The target is a four helix bundle protein from Verrucomicrobiae, possibly one domain of a larger chain.

Target sequence: MEEREPTYDLEERTFQFALAVRLCISKFQWTKTQWSDCDQLLRSSGSVAANYIEANNAVSKPDFLFRIRIAKKEASESKLWLRLLGETSENESTQAALSVLFKESDELTRILATILRNSK

Starting nanobody, numbered sequentially along the chain: EVQLVESGGGLVQAGGSLGLSCSASGLDISVFTMGWYRQAPGKQREFVARITMRGRTDYADTVKGRFTISRDNAKNTVYLQMNSLKPEDTAVYYCSSALNRFFDYWGQGTLVTVSS

Here is the predicted structure of the unmutated complex.
């Protein structure tokens, strides 16, 4: 049976999520009380992508799943920061951008959970 | 236990149509790129079509415009609609499900024979 090329669909998707967060943060103005949430979001969103890359470089299935668990945790945490930034922002354009990112972080959380369930 | 089970193969006249389906069990296909590959007698297995989790499709040049891949995640099933079939399309067709080397699954194959 001919070996098939692996897919990196999720690796690119998590990278694009982290990038979109950075572009959103750099595009808009933030209040002083929001600065910490932006910093946390930058860390957590980047960590989703970083841990997925590490999962793809895992040496074993348990190592892979460990990294997926961390990525899921960070995607879930990104939801928190995105919600906090959204609830504390009054600008409609800012709120719309944060809502798109929140939906993506939620979808990533669910996808990563599904991978963990498929590991049985 | 993970299983991918193809169905819908058979004998069809050139110019005809045939629909294949692939049912998954023990696996939630929603997080996977799903695909179809085929192997004619004496030849290497070749790519036919793939569909990503977001629904983007890609086709081998030899089947573009004639074959359509689709997925129904709610039914945990992937489809291959084959139109304008040619004798060259005769092969065993395999369903595939891939995420990475730890999550890489294949079906048993279903035979499609296109007679002139």
């Amino acid at each position: 049976m001919e070996e098939r090329e692996p897919t990196y669909d999720l690796e690119e998707r998590t990278f694009q999520f982290a990038l979109a967060v950075r572009l959103c943060i750099s595009k808009f103005q933030w209040t002083k009380t929001q600065w910490s949430d932006c910093d946390q979001l930058l860390r957590s969103s980047g960590s989703v992508a970083a841990n997925y890359i590490e999962a793809n470089n895992a040496v074993s299935k348990p190592d892979f799943l460990f990294r997926i668990r961390i990525a899921k945790k960070e995607a879930s945490e990104s939801k928190l920061w995105l919600r906090l930034l959204g609830e504390t922002s009054e600008n409609e354009s800012t709120q719309a951008a944060l809502s798109v990112l929140f939906k993506e972080s939620d979808e990533l959380t669910r996808i990563l959970a599904t991978i963990l369930r498929n590991s049985k | 236990e993970v299983q991918l089970v193809e169905s819908g193969g058979g004998l069809v006249q050139a110019g005809g149509s045939l629909g294949l389906s692939c049912s998954a069990s023990g696996l939630d296909i929603s997080v996977f790129t799903m695909g179809w590959y085929r192997q004619a007698p004496g030849k290497q297995r070749e790519f036919v079509a793939r569909i990503t989790m977001r629904g983007r499709t890609d086709y081998a040049d030899t089947v573009k415009g004639r074959f359509t891949i689709s997925r129904d995640n709610a039914k945990n099933t992937v489809y291959l609609q084959m139109n304008s079939l040619k004798p060259e399309d005769t092969a065993v067709y395999y369903c595939s499900s891939a995420l990475n080397r730890f999550f890489d699954y294949w079906g048993q194959g279903t035979l499609v024979t296109v007679s002139s």

Every structure and outcome described here is a computational prediction, not a measurement.

What does F32Y+M53Y do to the starting design, our first reference? It ranks lower. In the reference, F32 in CDR1 rests against target N118, and M53 in CDR2 lies on target L10 and I111. Both mutations bring a hydroxyl to these sites, but the mutant cannot be placed reliably on the target, so contacts cannot explain the loss.

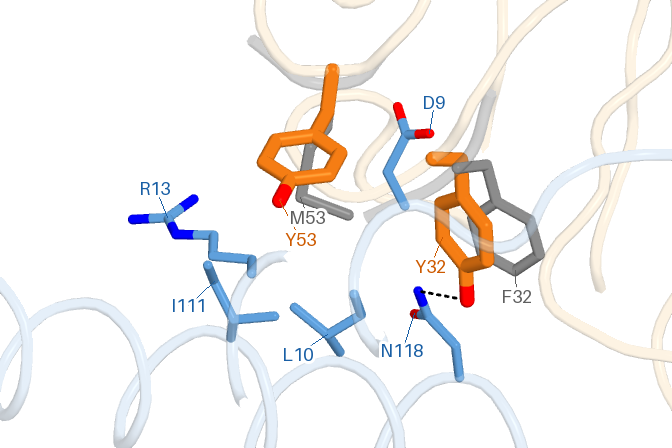
M53Y and F32Y near target D9, L10, R13, I111 and N118, with old side chains in gray, new ones in orange and target residues in blue. In every panel, a dashed line is a polar contact in that particular model; the text follows the consensus of the predictions, so the two can differ.

How does V31I+F103S fare? Predicted affinity is lower. Binder V31 sits against target I111, T114 and I115, while F103 in CDR3 spans target K61, F64, N118 and S119. No dependable complex emerges for the mutant. Trading a broad ring for a small polar serine is a plausible cause, though the two mutations are not separated.

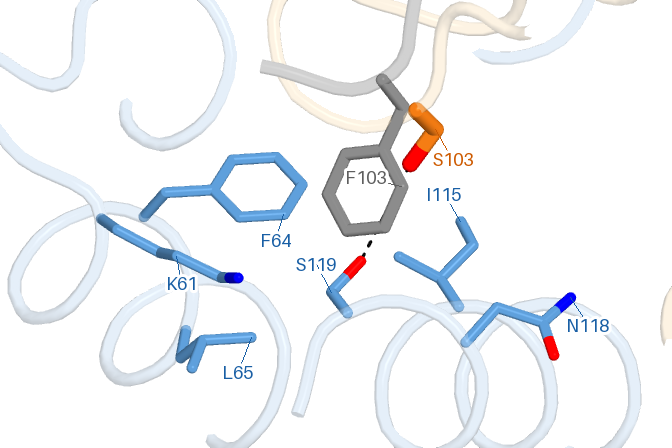
F103S beside target K61, F64, L65, I115, N118 and S119.

What about S97W+Y105G, both in CDR3? This is a predicted loss. Binder S97 hydrogen-bonds through its backbone to target R4, and Y105 has no lasting contact. The mutant's placement is uncertain; adding bulk at one position and flexibility at the other might disturb the loop itself.

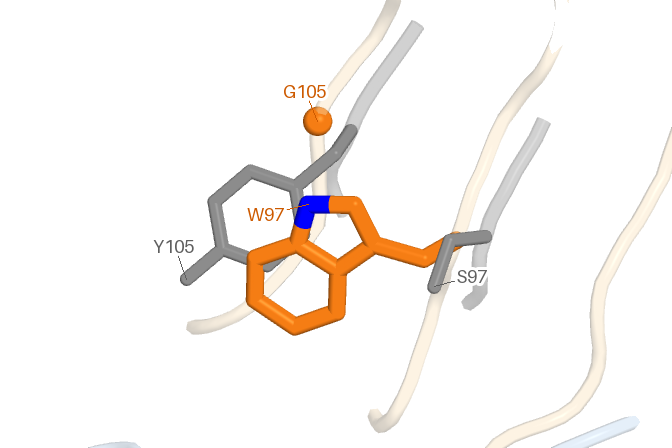
S97W and Y105G, with no target residue close enough to be drawn.

Where does L27V+F102W+F103N land? It ranks worse, leaving the starting design as the reference. Binder L27 touches target N118, F102 lies along target A58, S60, K61 and F64, and F103 covers the neighboring surface. Without a trustworthy model of the mutant, we cannot apportion the loss, although F103 has again given way to a polar residue.

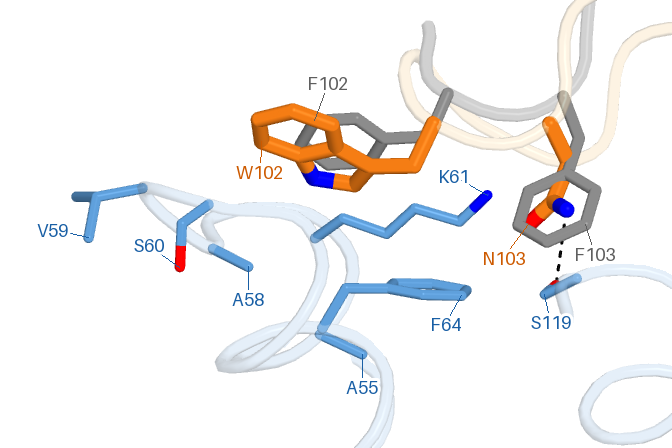
F102W and F103N near target A58, S60, K61, F64 and S119.

What happens with L27Q+M53Y+A98Y? The result is a large predicted gain, and this mutant becomes the reference. Binder Y53 exchanges methionine's nonpolar contacts for a hydrogen bond to target R13. In CDR3, A98 only grazed target R4 and T7, whereas Y98 reaches far enough to lean on R4. Q27 makes less contact with target N118 than leucine did.

The gain comes despite losing binder R54's salt bridge to target E104 and some CDR3 contact with target A58 and F64. The tyrosines plausibly help by combining a broad surface with a polar tip, but no mutation is isolated here.

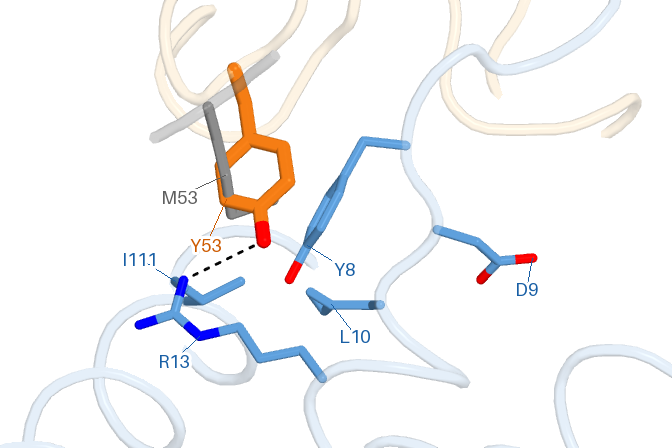
M53Y among target Y8, D9, L10, R13 and I111.

Does R101K, in CDR3, change anything? It ranks about the same and is not kept. Arginine donates a hydrogen bond to the backbone of target A58, which the shorter lysine only brushes. Meanwhile, binder Y37 and N100 pick up contacts with target E3 and F64. The bond seems either dispensable or easily offset.

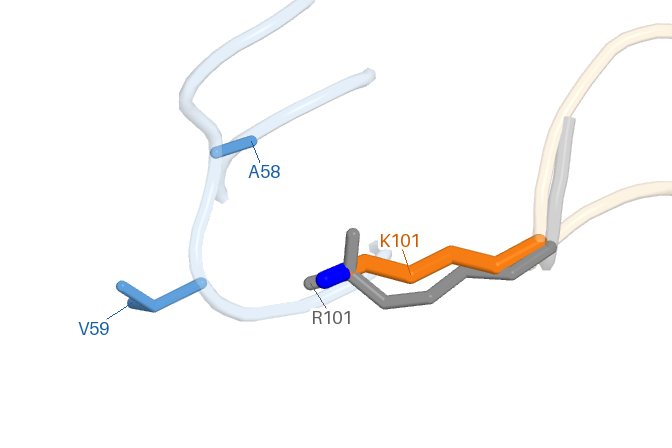
R101K next to target A58 and V59.

What is the effect of Y98F+Y105L? Predicted affinity is far lower. Binder Y98 loses the hydroxyl from the ring that meets target R4, and Y105, only loosely near target R4 and K61, loses its ring altogether. The mutant has no reliable placement, so either an interface role or support for the CDR3 loop could be at stake.

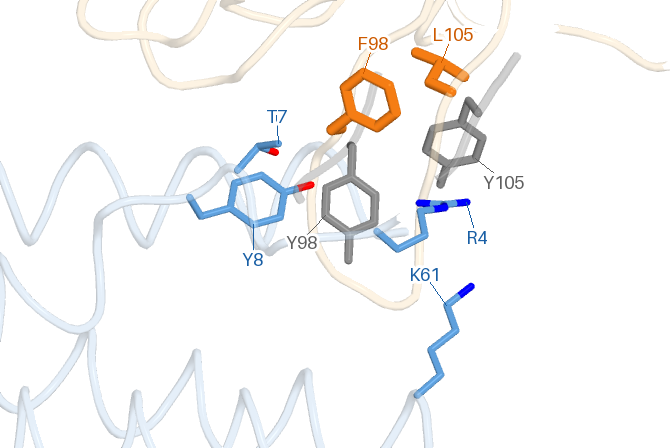
Y98F and Y105L with target R4, T7, Y8 and K61.

And F32Y on its own? It is predicted to improve binding and joins the reference. Binder F32 simply lay against target N118, while tyrosine hydrogen-bonds to it. A hydroxyl suits an asparagine partner, and the new bond is the likely benefit, even though binder D58 now comes near the like-charged target E5. Both mutations of the first mutant are now in the reference, so an outcome can depend on the surrounding sequence.

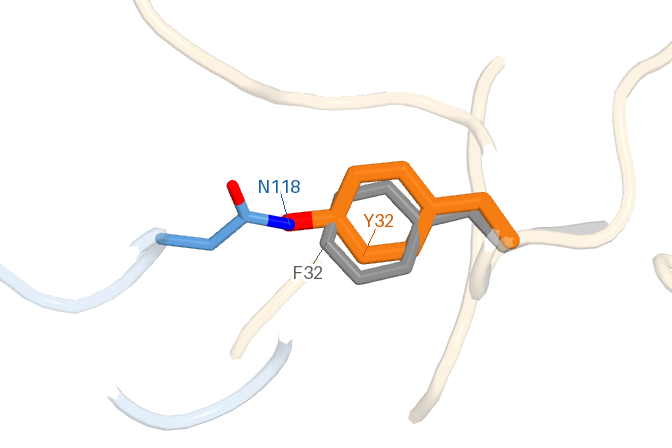
F32Y beside target N118.

How does R54P+Y98I compare? The mutant ranks lower. Binder R54 lies against target R13 despite their shared positive charge; proline removes that pairing but makes no lasting contact. I98 only skims target R4 and E5, where tyrosine rested on R4. Binder Y53 gains a hydrogen bond to target E107, but the missing ring, or proline's constraint on CDR2, may cost more.

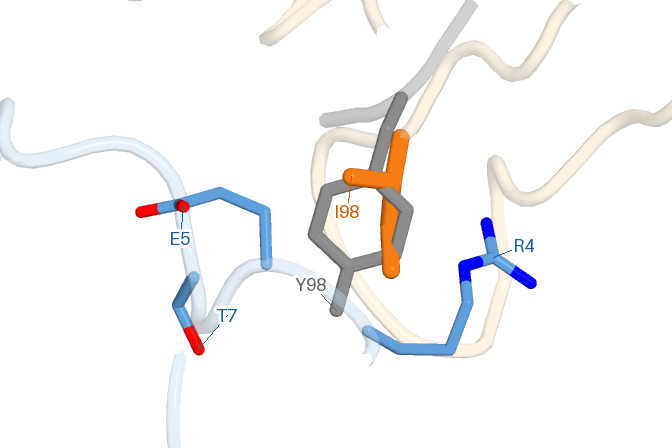
Y98I near target R4, E5 and T7.

What follows from R50Q+D104E? Predicted affinity is much higher, and both mutations are carried forward. Two salt bridges disappear: binder R50, in CDR2, with target E5, and binder D104, in CDR3, with target R4. The new E104 finds no regular partner, but Q50 hydrogen-bonds to both the backbone and side chain of target T7.

Nearby, binder V31 and T33 form hydrogen bonds with target Y8 and the T7 backbone, while target R4 leaves binder S96 and Y98 for framework F47. The target's N-terminal loop appears to settle into a better fit. Glutamine's amide, able to donate and accept hydrogen bonds, suits that arrangement, though D104E may contribute by releasing target R4.

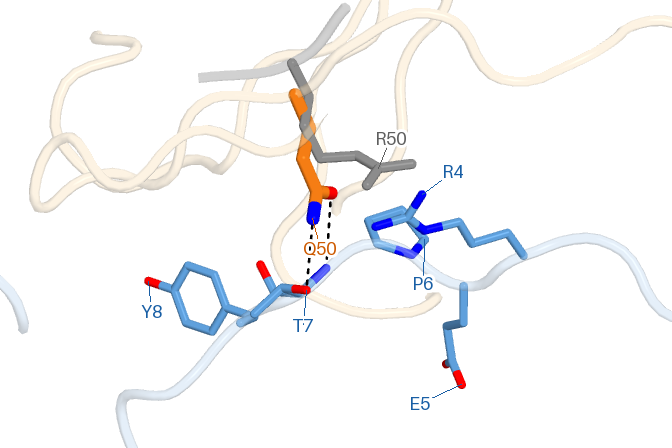
R50Q alongside target R4, E5, P6, T7 and Y8.

What do we get from T33V+Y59S+F103A? A large predicted loss. Binder V33 touches target Y8 but lacks a hydroxyl, and the bond to the target T7 backbone goes, along with Q50's bonds to T7. A103 gives up phenylalanine's whole footprint on target K61, F64, L65, N118 and S119. Binder Y59 had only glanced target R4, so the other two mutations are likelier causes.

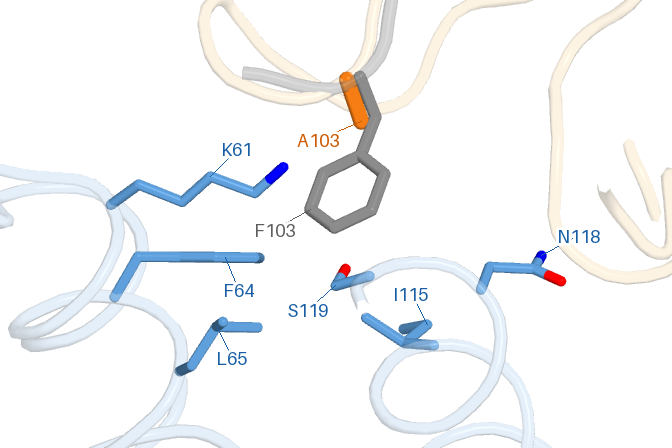
F103A with target K61, F64, L65, I115, N118 and S119.

What if Q27L+Q50R restores two starting residues? The mutant ranks far worse. In the current reference, Q27 hydrogen-bonds to the backbone of target N118; leucine keeps the contact but cannot make that bond. R50 loses the bonds to target T7 without recovering its salt bridge. Binder V31, Y32 and T33 also lose hydrogen bonds, despite a new salt bridge from binder D28 to target R117. This suggests that one or both glutamines support a wider network.

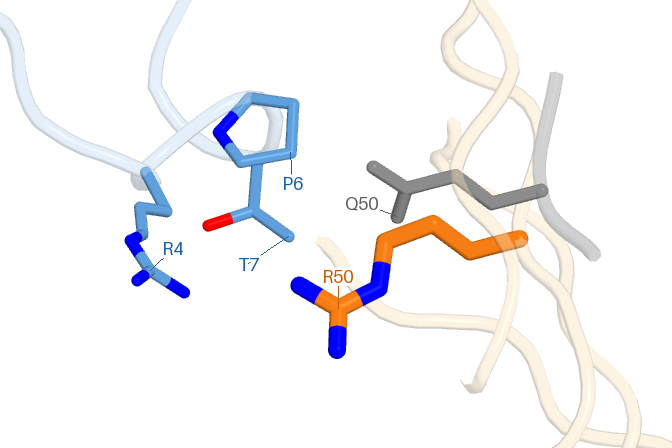
Q50R near target R4, P6 and T7.

Where does D58G+L99F rank? Lower than the reference. In CDR3, L99 sits on target Y8 and I115, and phenylalanine extends that contact to target L10, Y52 and F64. In CDR2, position 58 is at the margin of the interface before and after. The contacts do not explain the loss: the ring might crowd its site, or glycine might loosen the binder.

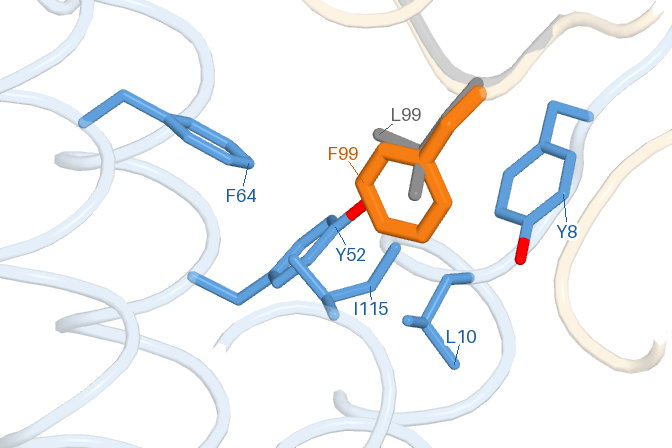
L99F among target Y8, L10, Y52, F64 and I115.

How do the nonpolar swaps V31I+L99F+F103L turn out? They are predicted to impair binding severely. The nanobody shifts on the target. Binder I31 loses valine's backbone bond to target Y8 and its contact with target I111, F99 adds target F64, and L103 retains only target S119. Binder T33 and Q50 lose their bonds to the target T7 backbone. Nonpolar character alone seems insufficient; shape probably matters too.

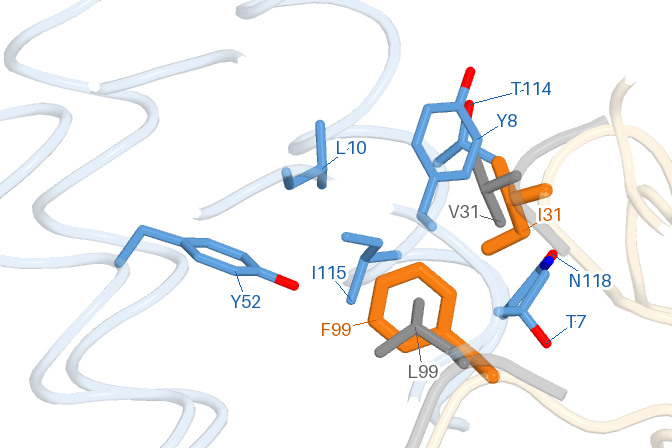
V31I and L99F with target T7, Y8, L10, Y52, T114, I115 and N118.

What does the charge reversal R54D do? The predicted outcome is essentially unchanged, and the reference stays. Arginine sits by the positive target R13, but aspartate ends up by the negative target D9, exchanging one like-charge pairing for another. Binder Y53 loses its hydrogen bond to target D9, while binder D58 gains a salt bridge to target R4. This mixed-charge surface seems to favor neither sign.

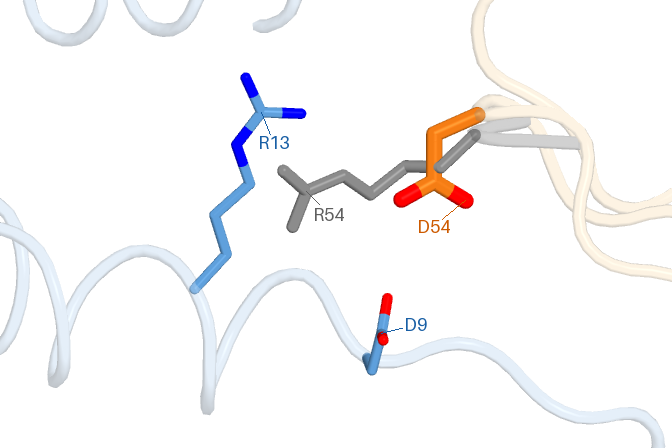
R54D with target D9 and R13.

What about V31I by itself? It ranks level with the reference and is not adopted. Like valine, isoleucine keeps the backbone bond to target Y8 and lies against target I111, T114 and I115, although binder Y53 slips off I111. The extra carbon appears tolerated, which points toward the accompanying mutations as the cause of the earlier losses involving V31I.

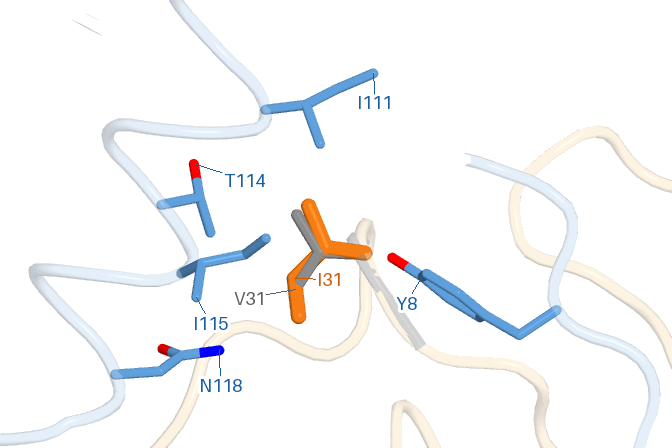
V31I against target Y8, I111, T114, I115 and N118.

How does Q27L+Q50R+Y53F perform? Predicted affinity falls steeply. Besides both glutamines, it removes the hydroxyl of binder Y53, which in the reference hydrogen-bonds to target D9 while its ring lies on target Y8 and I111. No credible arrangement is found for this complex. Since Q27L+Q50R already gives a large predicted loss, the effect of Y53F remains unknown.

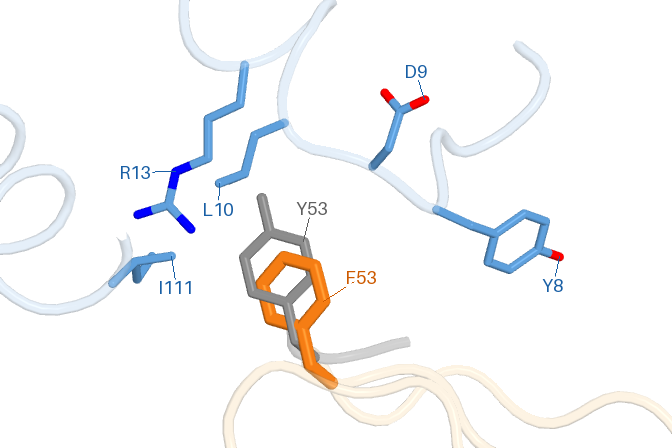
Y53F near target Y8, D9, L10, R13 and I111.

What comes of T52S+F102L? It ranks worse. In CDR2, T52 touches target T7, and serine, a methyl group smaller, loses that contact. L102 stays by target S60 and K61 and reaches A58, but no longer meets target F64. Binder Y32 and F103 also lose their interactions with target N118. Either smaller side chain could be loosening the fit.

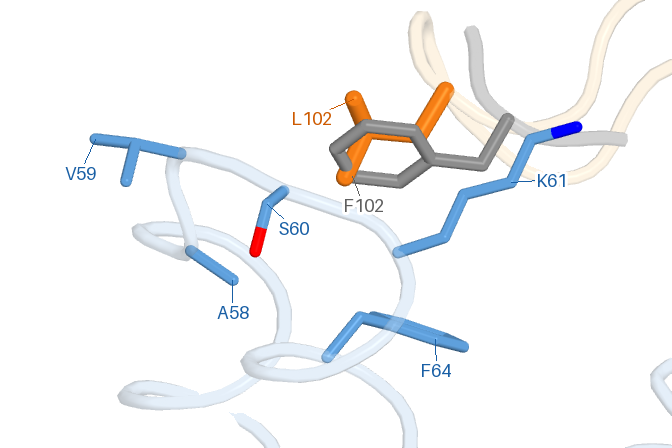
F102L beside target A58, V59, S60, K61 and F64.

And what of V31L+F103V? This is a large predicted loss. Leucine changes the branching of the binder side chain that meets target I111, T114 and I115, and valine is much too short to cover the surface F103 spans. The mutant's position is unresolved, so this reading is tentative. Still, every mutant that replaces F103 ranks lower, though each carries other mutations too.

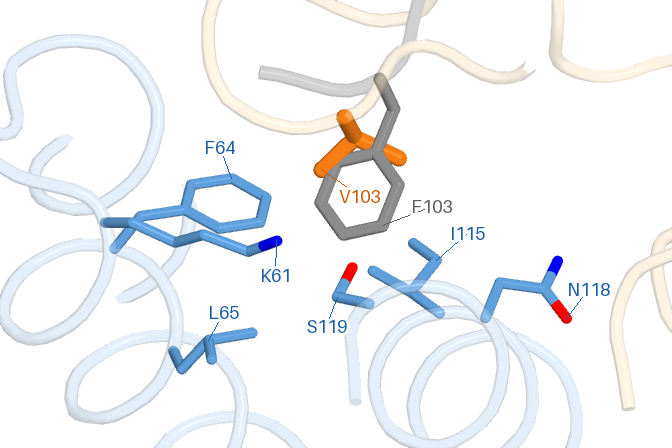
F103V near target K61, F64, L65, I115, N118 and S119.

The best design overall carries L27Q+F32Y+R50Q+M53Y+A98Y+D104E. It ranks far higher than the start, and its interface is predicted with confidence.

Its sequence: EVQLVESGGGLVQAGGSLGLSCSASGQDISVYTMGWYRQAPGKQREFVAQITYRGRTDYADTVKGRFTISRDNAKNTVYLQMNSLKPEDTAVYYCSSYLNRFFEYWGQGTLVTVSS

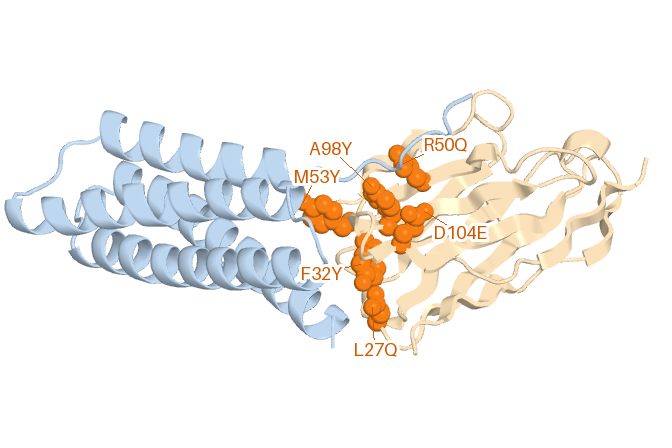
The whole final complex, with the target in pale blue, the binder in pale orange and side chains that differ from the start as orange spheres.

So what does this target want from a binder? Along its N-terminal loop, the predictions favor neutral hydrogen-bonding side chains. Binder Q50 and T33 hold target T7, with T52 alongside. Binder Y98 bonds to target E5 and covers P6 and Y8, while binder Y53 bonds to target D9 and covers Y8 and I111.

On the helices, the predictions favor closely fitted nonpolar groups: valine or isoleucine at binder 31 against target I111, T114 and I115, leucine at 99 against target Y8 and I115, and phenylalanines at 102 and 103 across target K61 and F64. Target N118 calls for polar partners, supplied by binder Q27, Y32 and the D28 backbone. The Y32 hydroxyl is the one gain shown in isolation.

Binder positions 54 and 101 tolerate R54D and R101K without predicted benefit. The predictions argue against shrinking F102 or F103, replacing Y98, enlarging L99 or reverting the glutamines, though all these lessons come from combined mutations. They favor a well-fitted hydrogen-bond network beside aromatic contacts over simply accumulating salt bridges or contact area.